Mutations in a nanobody designed against a Psychrobacter HicB family antitoxin

A phenylalanine on one helix offered the most distinctive foothold at this site on the target, a HicB family antitoxin of a type II toxin-antitoxin system from Psychrobacter. Neighbouring strands made up much of the remaining surface. The binder was a nanobody (VHH) of 121 residues. All structures were models, and computation rather than measurement decided whether a mutation improved binding, impaired it or left it alone.

Target sequence: MSNLYPAKFEECFTEVEHSIGPDYHISDGFVVTFRDVPEANTQGDTFIEAAEMAQDALQTAMEFYDEDNKPRPKPSAAIHGDVMIDINSEVQSD

Starting nanobody: QVQLVETGGGLVQPGGSLRLSCAASGFNFKDHTMGWARQVPGKGLEWVSYIPTENVFSYQDSVKGRFTISRDNAKSTVYLQMNSLKPEDTAVYYCATDDDYGPFSDENASWGQGTQVTVSS

Structure prediction before any mutation:
Amino acid sequence: MSNLYPAKFEECFTEVEHSIGPDYHISDGFVVTFRDVPEANTQGDTFIEAAEMAQDALQTAMEFYDEDNKPRPKPSAAIHGDVMIDINSEVQSD
Amino acid sequence: QVQLVETGGGLVQPGGSLRLSCAASGFNFKDHTMGWARQVPGKGLEWVSYIPTENVFSYQDSVKGRFTISRDNAKSTVYLQMNSLKPEDTAVYYCATDDDYGPFSDENASWGQGTQVTVSS
């Protein structure tokens, strides 16, 4: 049985003040939000780090539901732009 | 030097299936988002699916439930399983890798040569 949860990735930007010429924005990482499991919201410095952190946070949240003998939140249907996160995979550290 | 080589395209009848593969080299595969885009004849490129990790992935709405993206980091390969194919899926399919700034854009992606998928009676 698949345990896929929709997540929204939003890129964050930091303004970089330029001493000559116009200011510009650089990527300051990503915030990941889960509408079905808001306690698993997280962030990362790169897109891939944010994806890894989001899976870890979601897995941890599901373990707490299981430990408390509460049913896991039901995933909603994905909408445009959602990223799907599968919690059936082994958690690994680099 | 980044290399992306797509295989698995071909001619298939509506309702049929194909599995595309993309062998990657020249970069640290597990540290890159991989993806698929397609170009319908006479139209621009559109994203189909991307996969930053083995467990995190996204699809455009028109292929959800029919296409499945996966990756094998040990083999440096990304796959696209395409089921329930429709004539609208006819396109050249390109494998792509990211620039580490999120979902792909045309300006920042590295691309393969493409493989033709044709869905016709």

Residues were numbered sequentially along each chain, not by an antibody scheme. In the starting model, the nanobody's CDR2 loop lay between the target helix bearing F47, A51 and Q55 and the target strand running from D82 to D86. Each round was made from, and compared with, the best design up to that point, called the template. Mutated positions always belong to the nanobody.

Round 1 changed G to Y at position 102 in CDR3, where the glycine only grazed target F30 and F47. Binding was predicted to be essentially unchanged, and the template was kept. The tyrosine settled against F30, but nanobody N55 lost its hydrogen bonds to target Q55 and S89. The new aromatic contact may have been offset by those losses.

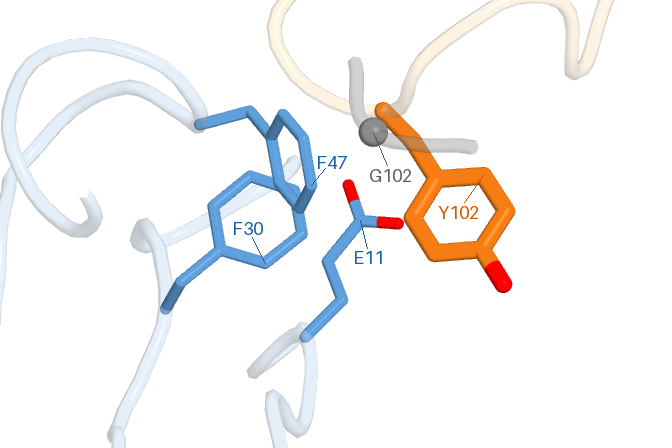
G to Y at position 102 near target E11, F30 and F47, with the old side chain gray, the new one orange and target residues blue. Here and below, any dashes link polar atoms that lie close in one sampled model; a bond that most other predictions lack is treated as absent in the text.

Round 2 changed F to Y at position 57 in CDR2. The phenylalanine lay against target L4 and M84, and its backbone was hydrogen-bonded to that of M84. The mutation was predicted to weaken binding and was dropped. The variant could not be placed reliably on the target, so its contacts were unknown. The added hydroxyl may have been poorly accommodated beside these nonpolar residues.

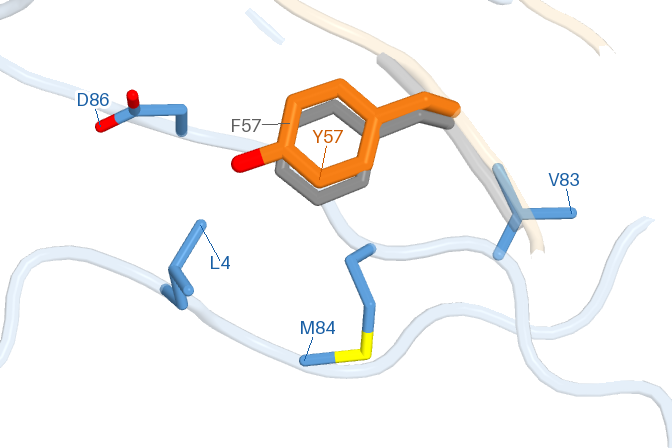
F to Y at position 57, with target L4, V83, M84 and D86.

In round 3, V became M at position 56, a CDR2 residue nestled between A51 of the target helix and I85 of the target strand. The predicted effect was negative, and valine stayed. No dependable model of the complex emerged. Methionine is as nonpolar as valine but longer and more flexible, so shape was the likelier problem.

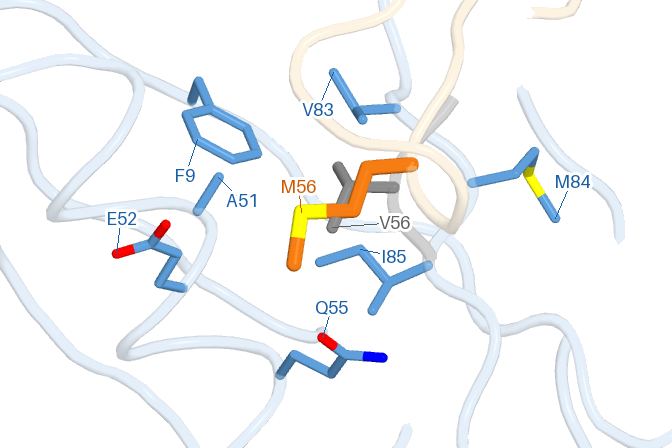
V to M at position 56, among target residues including A51, Q55 and I85.

Round 4 combined two CDR2 mutations, P to V at position 52 and N to R at position 55. The proline rested on target F47 and A51. The asparagine contacted target Q55, D86 and S89, with hydrogen bonds to Q55 and S89 and a backbone-to-backbone bond with D86. Together the mutations were predicted to strengthen binding, and both entered the template. Valine kept the proline's partners and also reached I48. Arginine gave up the bonds to Q55 and S89, but still lay against Q55 and D86, kept the backbone pairing and added a hydrogen bond to the D86 backbone. Nanobody T53 now hydrogen-bonded to target Q55. Fuller coverage of the helix and the rearranged polar contacts could each have helped, and neither mutation could be credited alone.

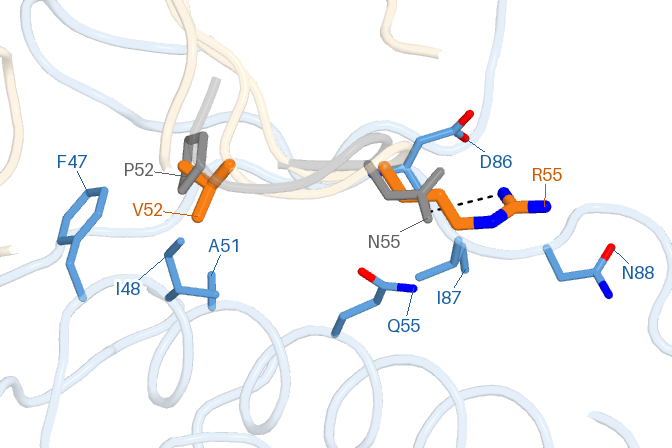
P to V at position 52 and N to R at position 55, with target residues including F47, I48, A51, Q55 and D86.

Round 5 substituted S with V at position 58 in CDR2. The serine sat against target V83 and hydrogen-bonded to the backbone of D82. This was predicted to destabilize the complex greatly, and it was not retained. The variant had no well-defined binding position. Valine lacks a hydroxyl and is bulkier, so it probably removed the hydrogen bond and may have crowded the strand.

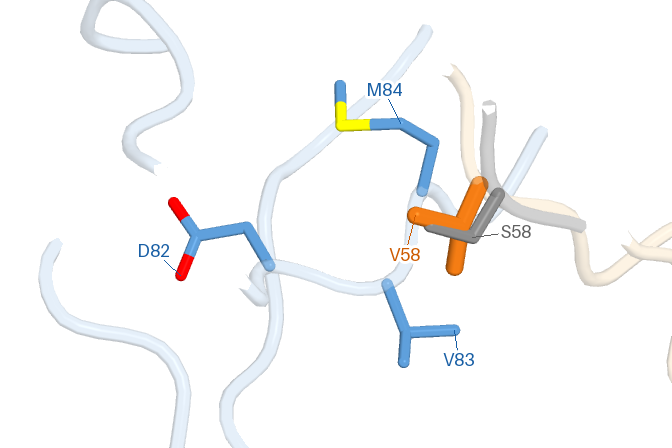
S to V at position 58, beside target D82, V83 and M84.

Round 6 turned to CDR1, changing T to I at position 33. In the template, this threonine made only glancing contact with target F47 and I48. The predicted effect was positive, and I33 was carried forward. Isoleucine pressed against both residues. It is branched like threonine but longer and wholly nonpolar, which plausibly let it close a gap over the hydrophobic face of the helix.

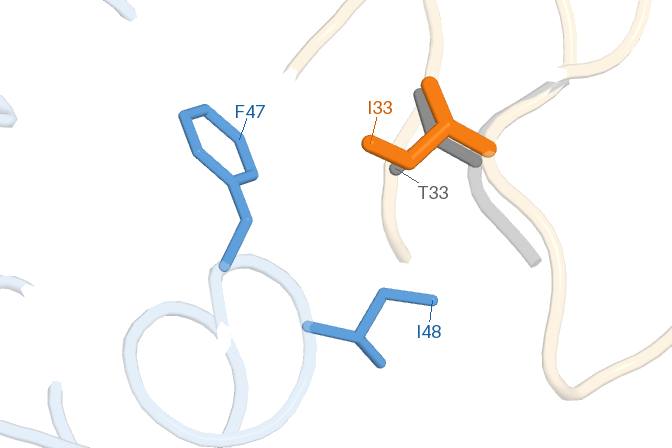
T to I at position 33, facing target F47 and I48.

In round 7, V was changed to T at position 52, where the valine covered target F47, I48 and A51. The mutation was predicted to weaken binding severely, and the template stood. No trustworthy arrangement of the two proteins was found. Threonine has nearly the shape of valine, so the likely cost was a hydroxyl on a nonpolar patch that had accepted both proline and valine.

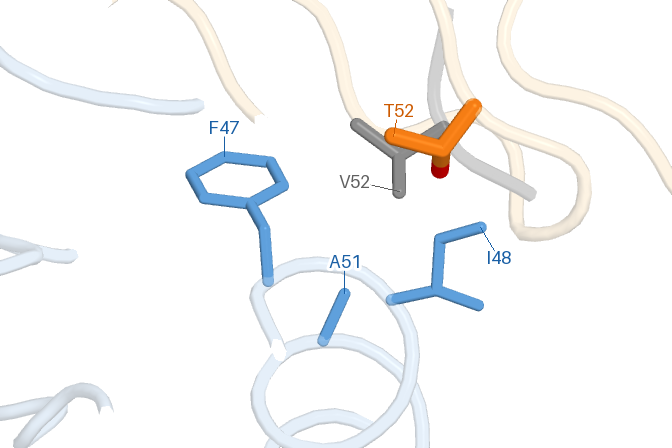
V to T at position 52, with target F47, I48 and A51.

Round 8 paired V to R at position 56 with F to V at position 57. The valine touched target A51 and I85, while the phenylalanine lay on L4, M84 and D86 and paired its backbone with M84. The predicted effect was strongly negative, and both mutations were discarded. The variant's placement was too uncertain to assign contacts. A long, charged arginine may have suited the nonpolar space at 56 poorly, and valine at 57 may have covered too little of the strand, but the two effects were not separable.

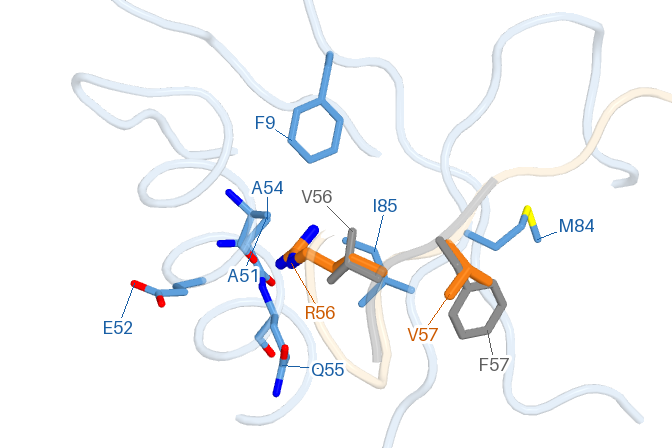
V to R at position 56 and F to V at position 57, laid onto the template's pose, with target residues including A51, Q55, M84 and I85.

Round 9 changed Y to G at position 101 in CDR3. By this stage the tyrosine merely brushed target E11, S27 and F30. The mutation was predicted to stabilize the complex and joined the template. Glycine kept only a faint contact with F30, so the contacts did not explain the gain. Removing a bulky, little-used ring may have let the loop settle more comfortably.

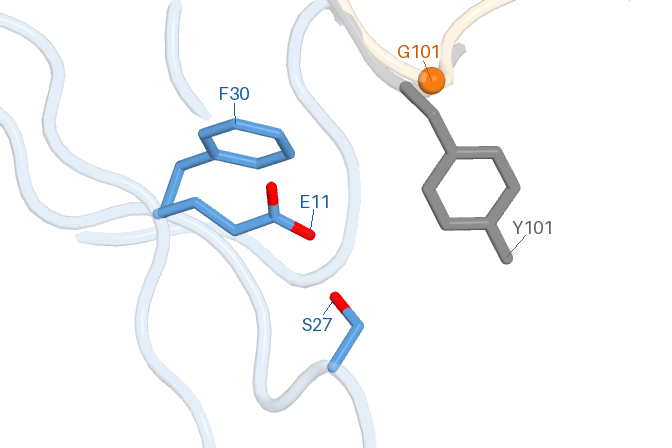
Y to G at position 101, near target E11, S27 and F30.

Round 10 changed F to M at position 57, the residue lying across target L4, M84 and D86. The predicted effect was about neutral, and phenylalanine remained. Methionine preserved both the side-chain contact and the backbone hydrogen bond with M84, although it no longer engaged L4 or D86. This suggested that an aromatic ring was not essential, and that a flexible nonpolar side chain on M84 could suffice.

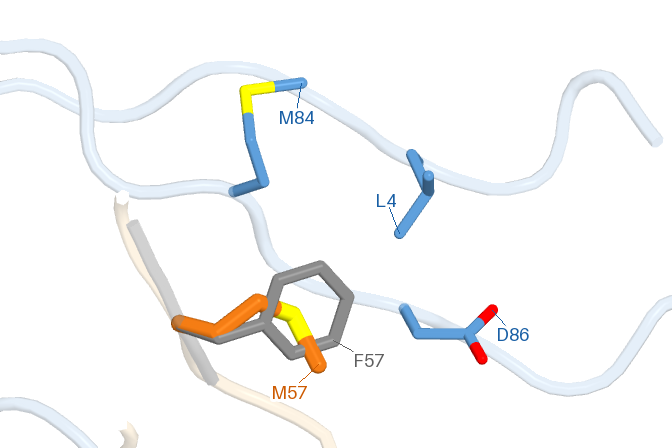
F to M at position 57, with target L4, M84 and D86.

Round 11 introduced R to S at position 55 and F to I at position 57. The arginine lay against target Q55 and D86 and bonded to the D86 backbone, while the phenylalanine covered L4, M84 and D86. The pair was predicted to destabilize the complex substantially and was set aside. Modelling gave no reliable complex. Serine may have been too short to replace the arginine's contacts, and isoleucine, which branches close to the backbone, may have fitted less well than methionine had. Either could have been responsible.

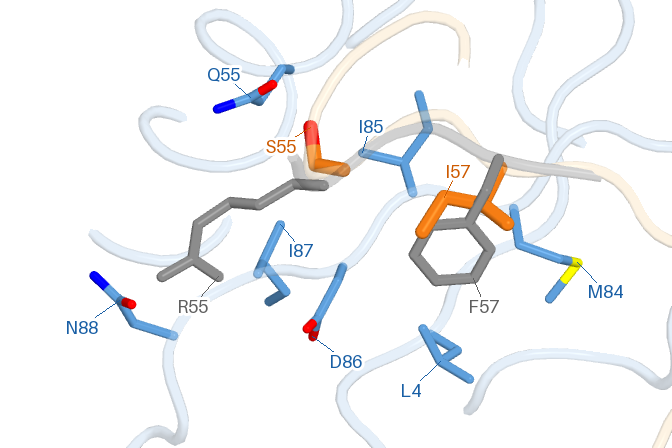
R to S at position 55 and F to I at position 57, laid onto the template's pose, with target residues including L4, Q55, M84 and D86.

In round 12, G became K at position 102, where the glycine had only a marginal contact with target F47. This was predicted to strengthen binding, and K102 was adopted. The lysine lightly touched target E11, F30 and F47, too little to account clearly for the result. Its positive charge might have complemented E11 or tempered the acidic CDR3 loop, although no salt bridge was seen.

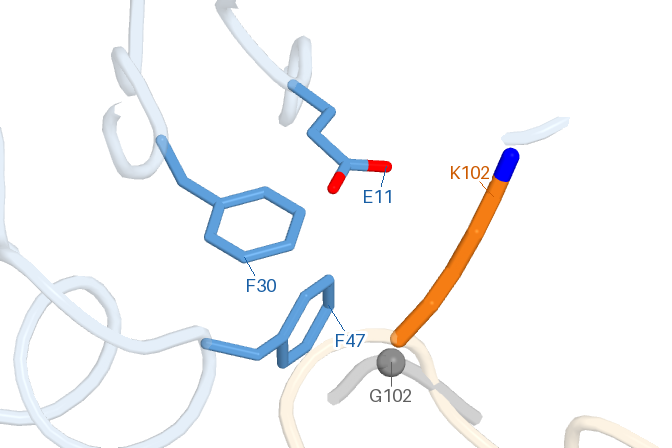
G to K at position 102, near target E11, F30 and F47.

Round 13 combined E to Y at position 54 with F to W at position 57, both in CDR2. The glutamate had no consistent partner on the target, and the phenylalanine rested on L4, M84 and D86. The predicted effect was large and negative, so the template was unchanged. Tyrosine just reached target D94, and tryptophan reproduced the phenylalanine's contacts, including the backbone bond to M84. The contacts therefore left the loss unexplained, and it could not be assigned to either mutation.

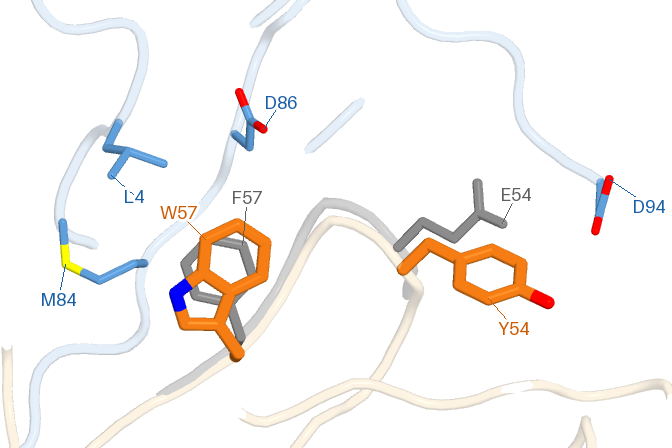
E to Y at position 54 and F to W at position 57, with target L4, M84, D86 and D94.

Round 14 changed D to S at position 31 in CDR1, where the aspartate skimmed target I48. Binding was predicted to stay about the same, and the mutation was not taken up. Serine was just as loosely associated with I48. The position appeared too peripheral for its charge to matter much.

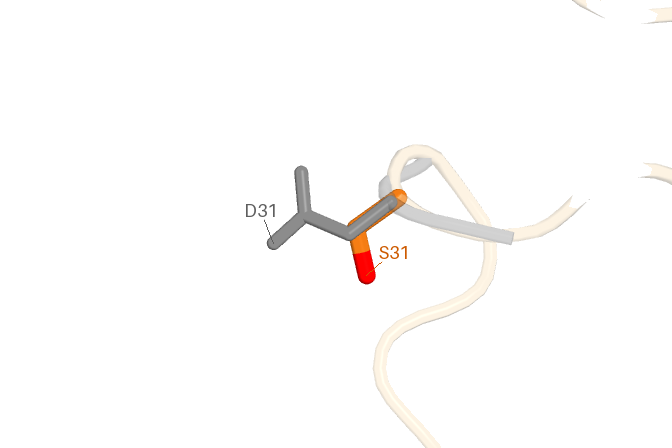
D to S at position 31, with no target residue close enough to be drawn.

Round 15 changed Y to F at position 50 in CDR2, whose ring lay against target F47. The mutation was predicted to leave the stability of the complex largely unaltered, and tyrosine was kept. Phenylalanine maintained the F47 contact and added one with target V83. The ring seemed to be the useful part, with the hydroxyl dispensable.

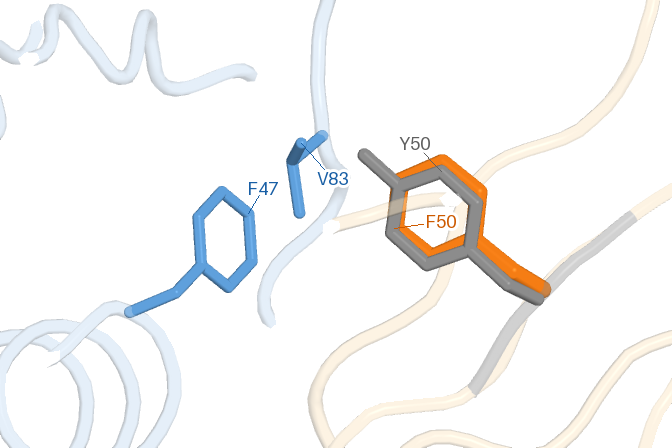
Y to F at position 50, beside target F47 and V83.

In round 16, T was changed to V at position 53, the CDR2 residue hydrogen-bonded to target Q55. This was predicted to weaken binding sharply and was rejected. Valine could not form that bond and made only slight contact with target I48 and E52. Nanobody Y50 also lost its contact with target F47, and framework residue D61 its hydrogen bond to target H80. The threonine hydroxyl probably helped hold the wider interface in position. Whereas position 52 had favored valine over threonine, its neighbour showed the reverse preference, consistent with its polar partner.

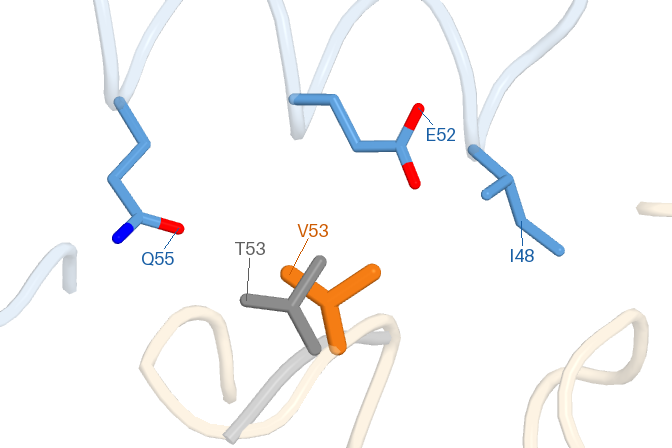
T to V at position 53, with target I48, E52 and Q55.

Round 17 changed V to F at position 56, between target A51 and I85. The mutation was predicted to destabilize the complex markedly, and valine was retained. The variant could not be positioned with confidence. Together with the methionine result, and consistent with the arginine-containing variant, this suggested that the space between helix and strand had little room for anything larger than valine.

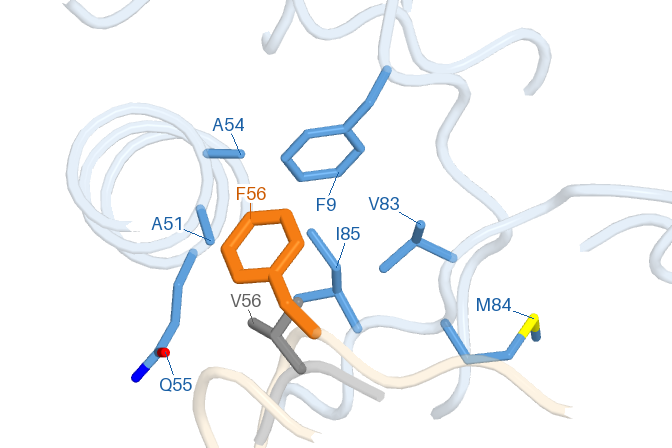
V to F at position 56, laid onto the template's pose, with target residues including F9, A51, Q55 and I85.

The best design was the template from round 12. It carried T to I at position 33, P to V at position 52, N to R at position 55, Y to G at position 101 and G to K at position 102. It was predicted to bind far more strongly than the starting nanobody, and its interface was modelled with confidence.

Final nanobody: QVQLVETGGGLVQPGGSLRLSCAASGFNFKDHIMGWARQVPGKGLEWVSYIVTERVFSYQDSVKGRFTISRDNAKSTVYLQMNSLKPEDTAVYYCATDDDGKPFSDENASWGQGTQVTVSS

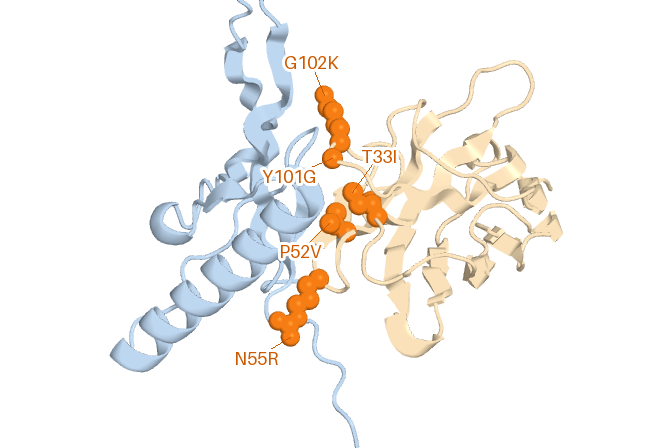
The whole final complex, with the target pale blue, the nanobody pale orange and the side chains that differ from the start as orange spheres.

Overall, the predictions favored a binder whose CDR2 fitted closely to both the helix and the strand. The target's F47, I48 and A51 called for nonpolar cover, supplied by nanobody I33, V52, P103 and an aromatic ring at position 50. Position 56 favored a compact valine between target A51 and I85. Position 57 accepted phenylalanine or methionine over target M84, and the backbones at 55 and 57 paired with the target strand. Hydroxyls were favored where they had partners, with nanobody T53 bonding to target Q55 and nanobody S58 to the target D82 backbone. R55 and D61 of the nanobody added contacts with target D86 and H80, although neither was varied alone. At the CDR3 margin, glycine at 101 and lysine at 102 were preferred for less evident reasons. The predictions argued against adding a hydroxyl at 52 or 57, removing one at 53 or 58, and enlarging the side chain at 56.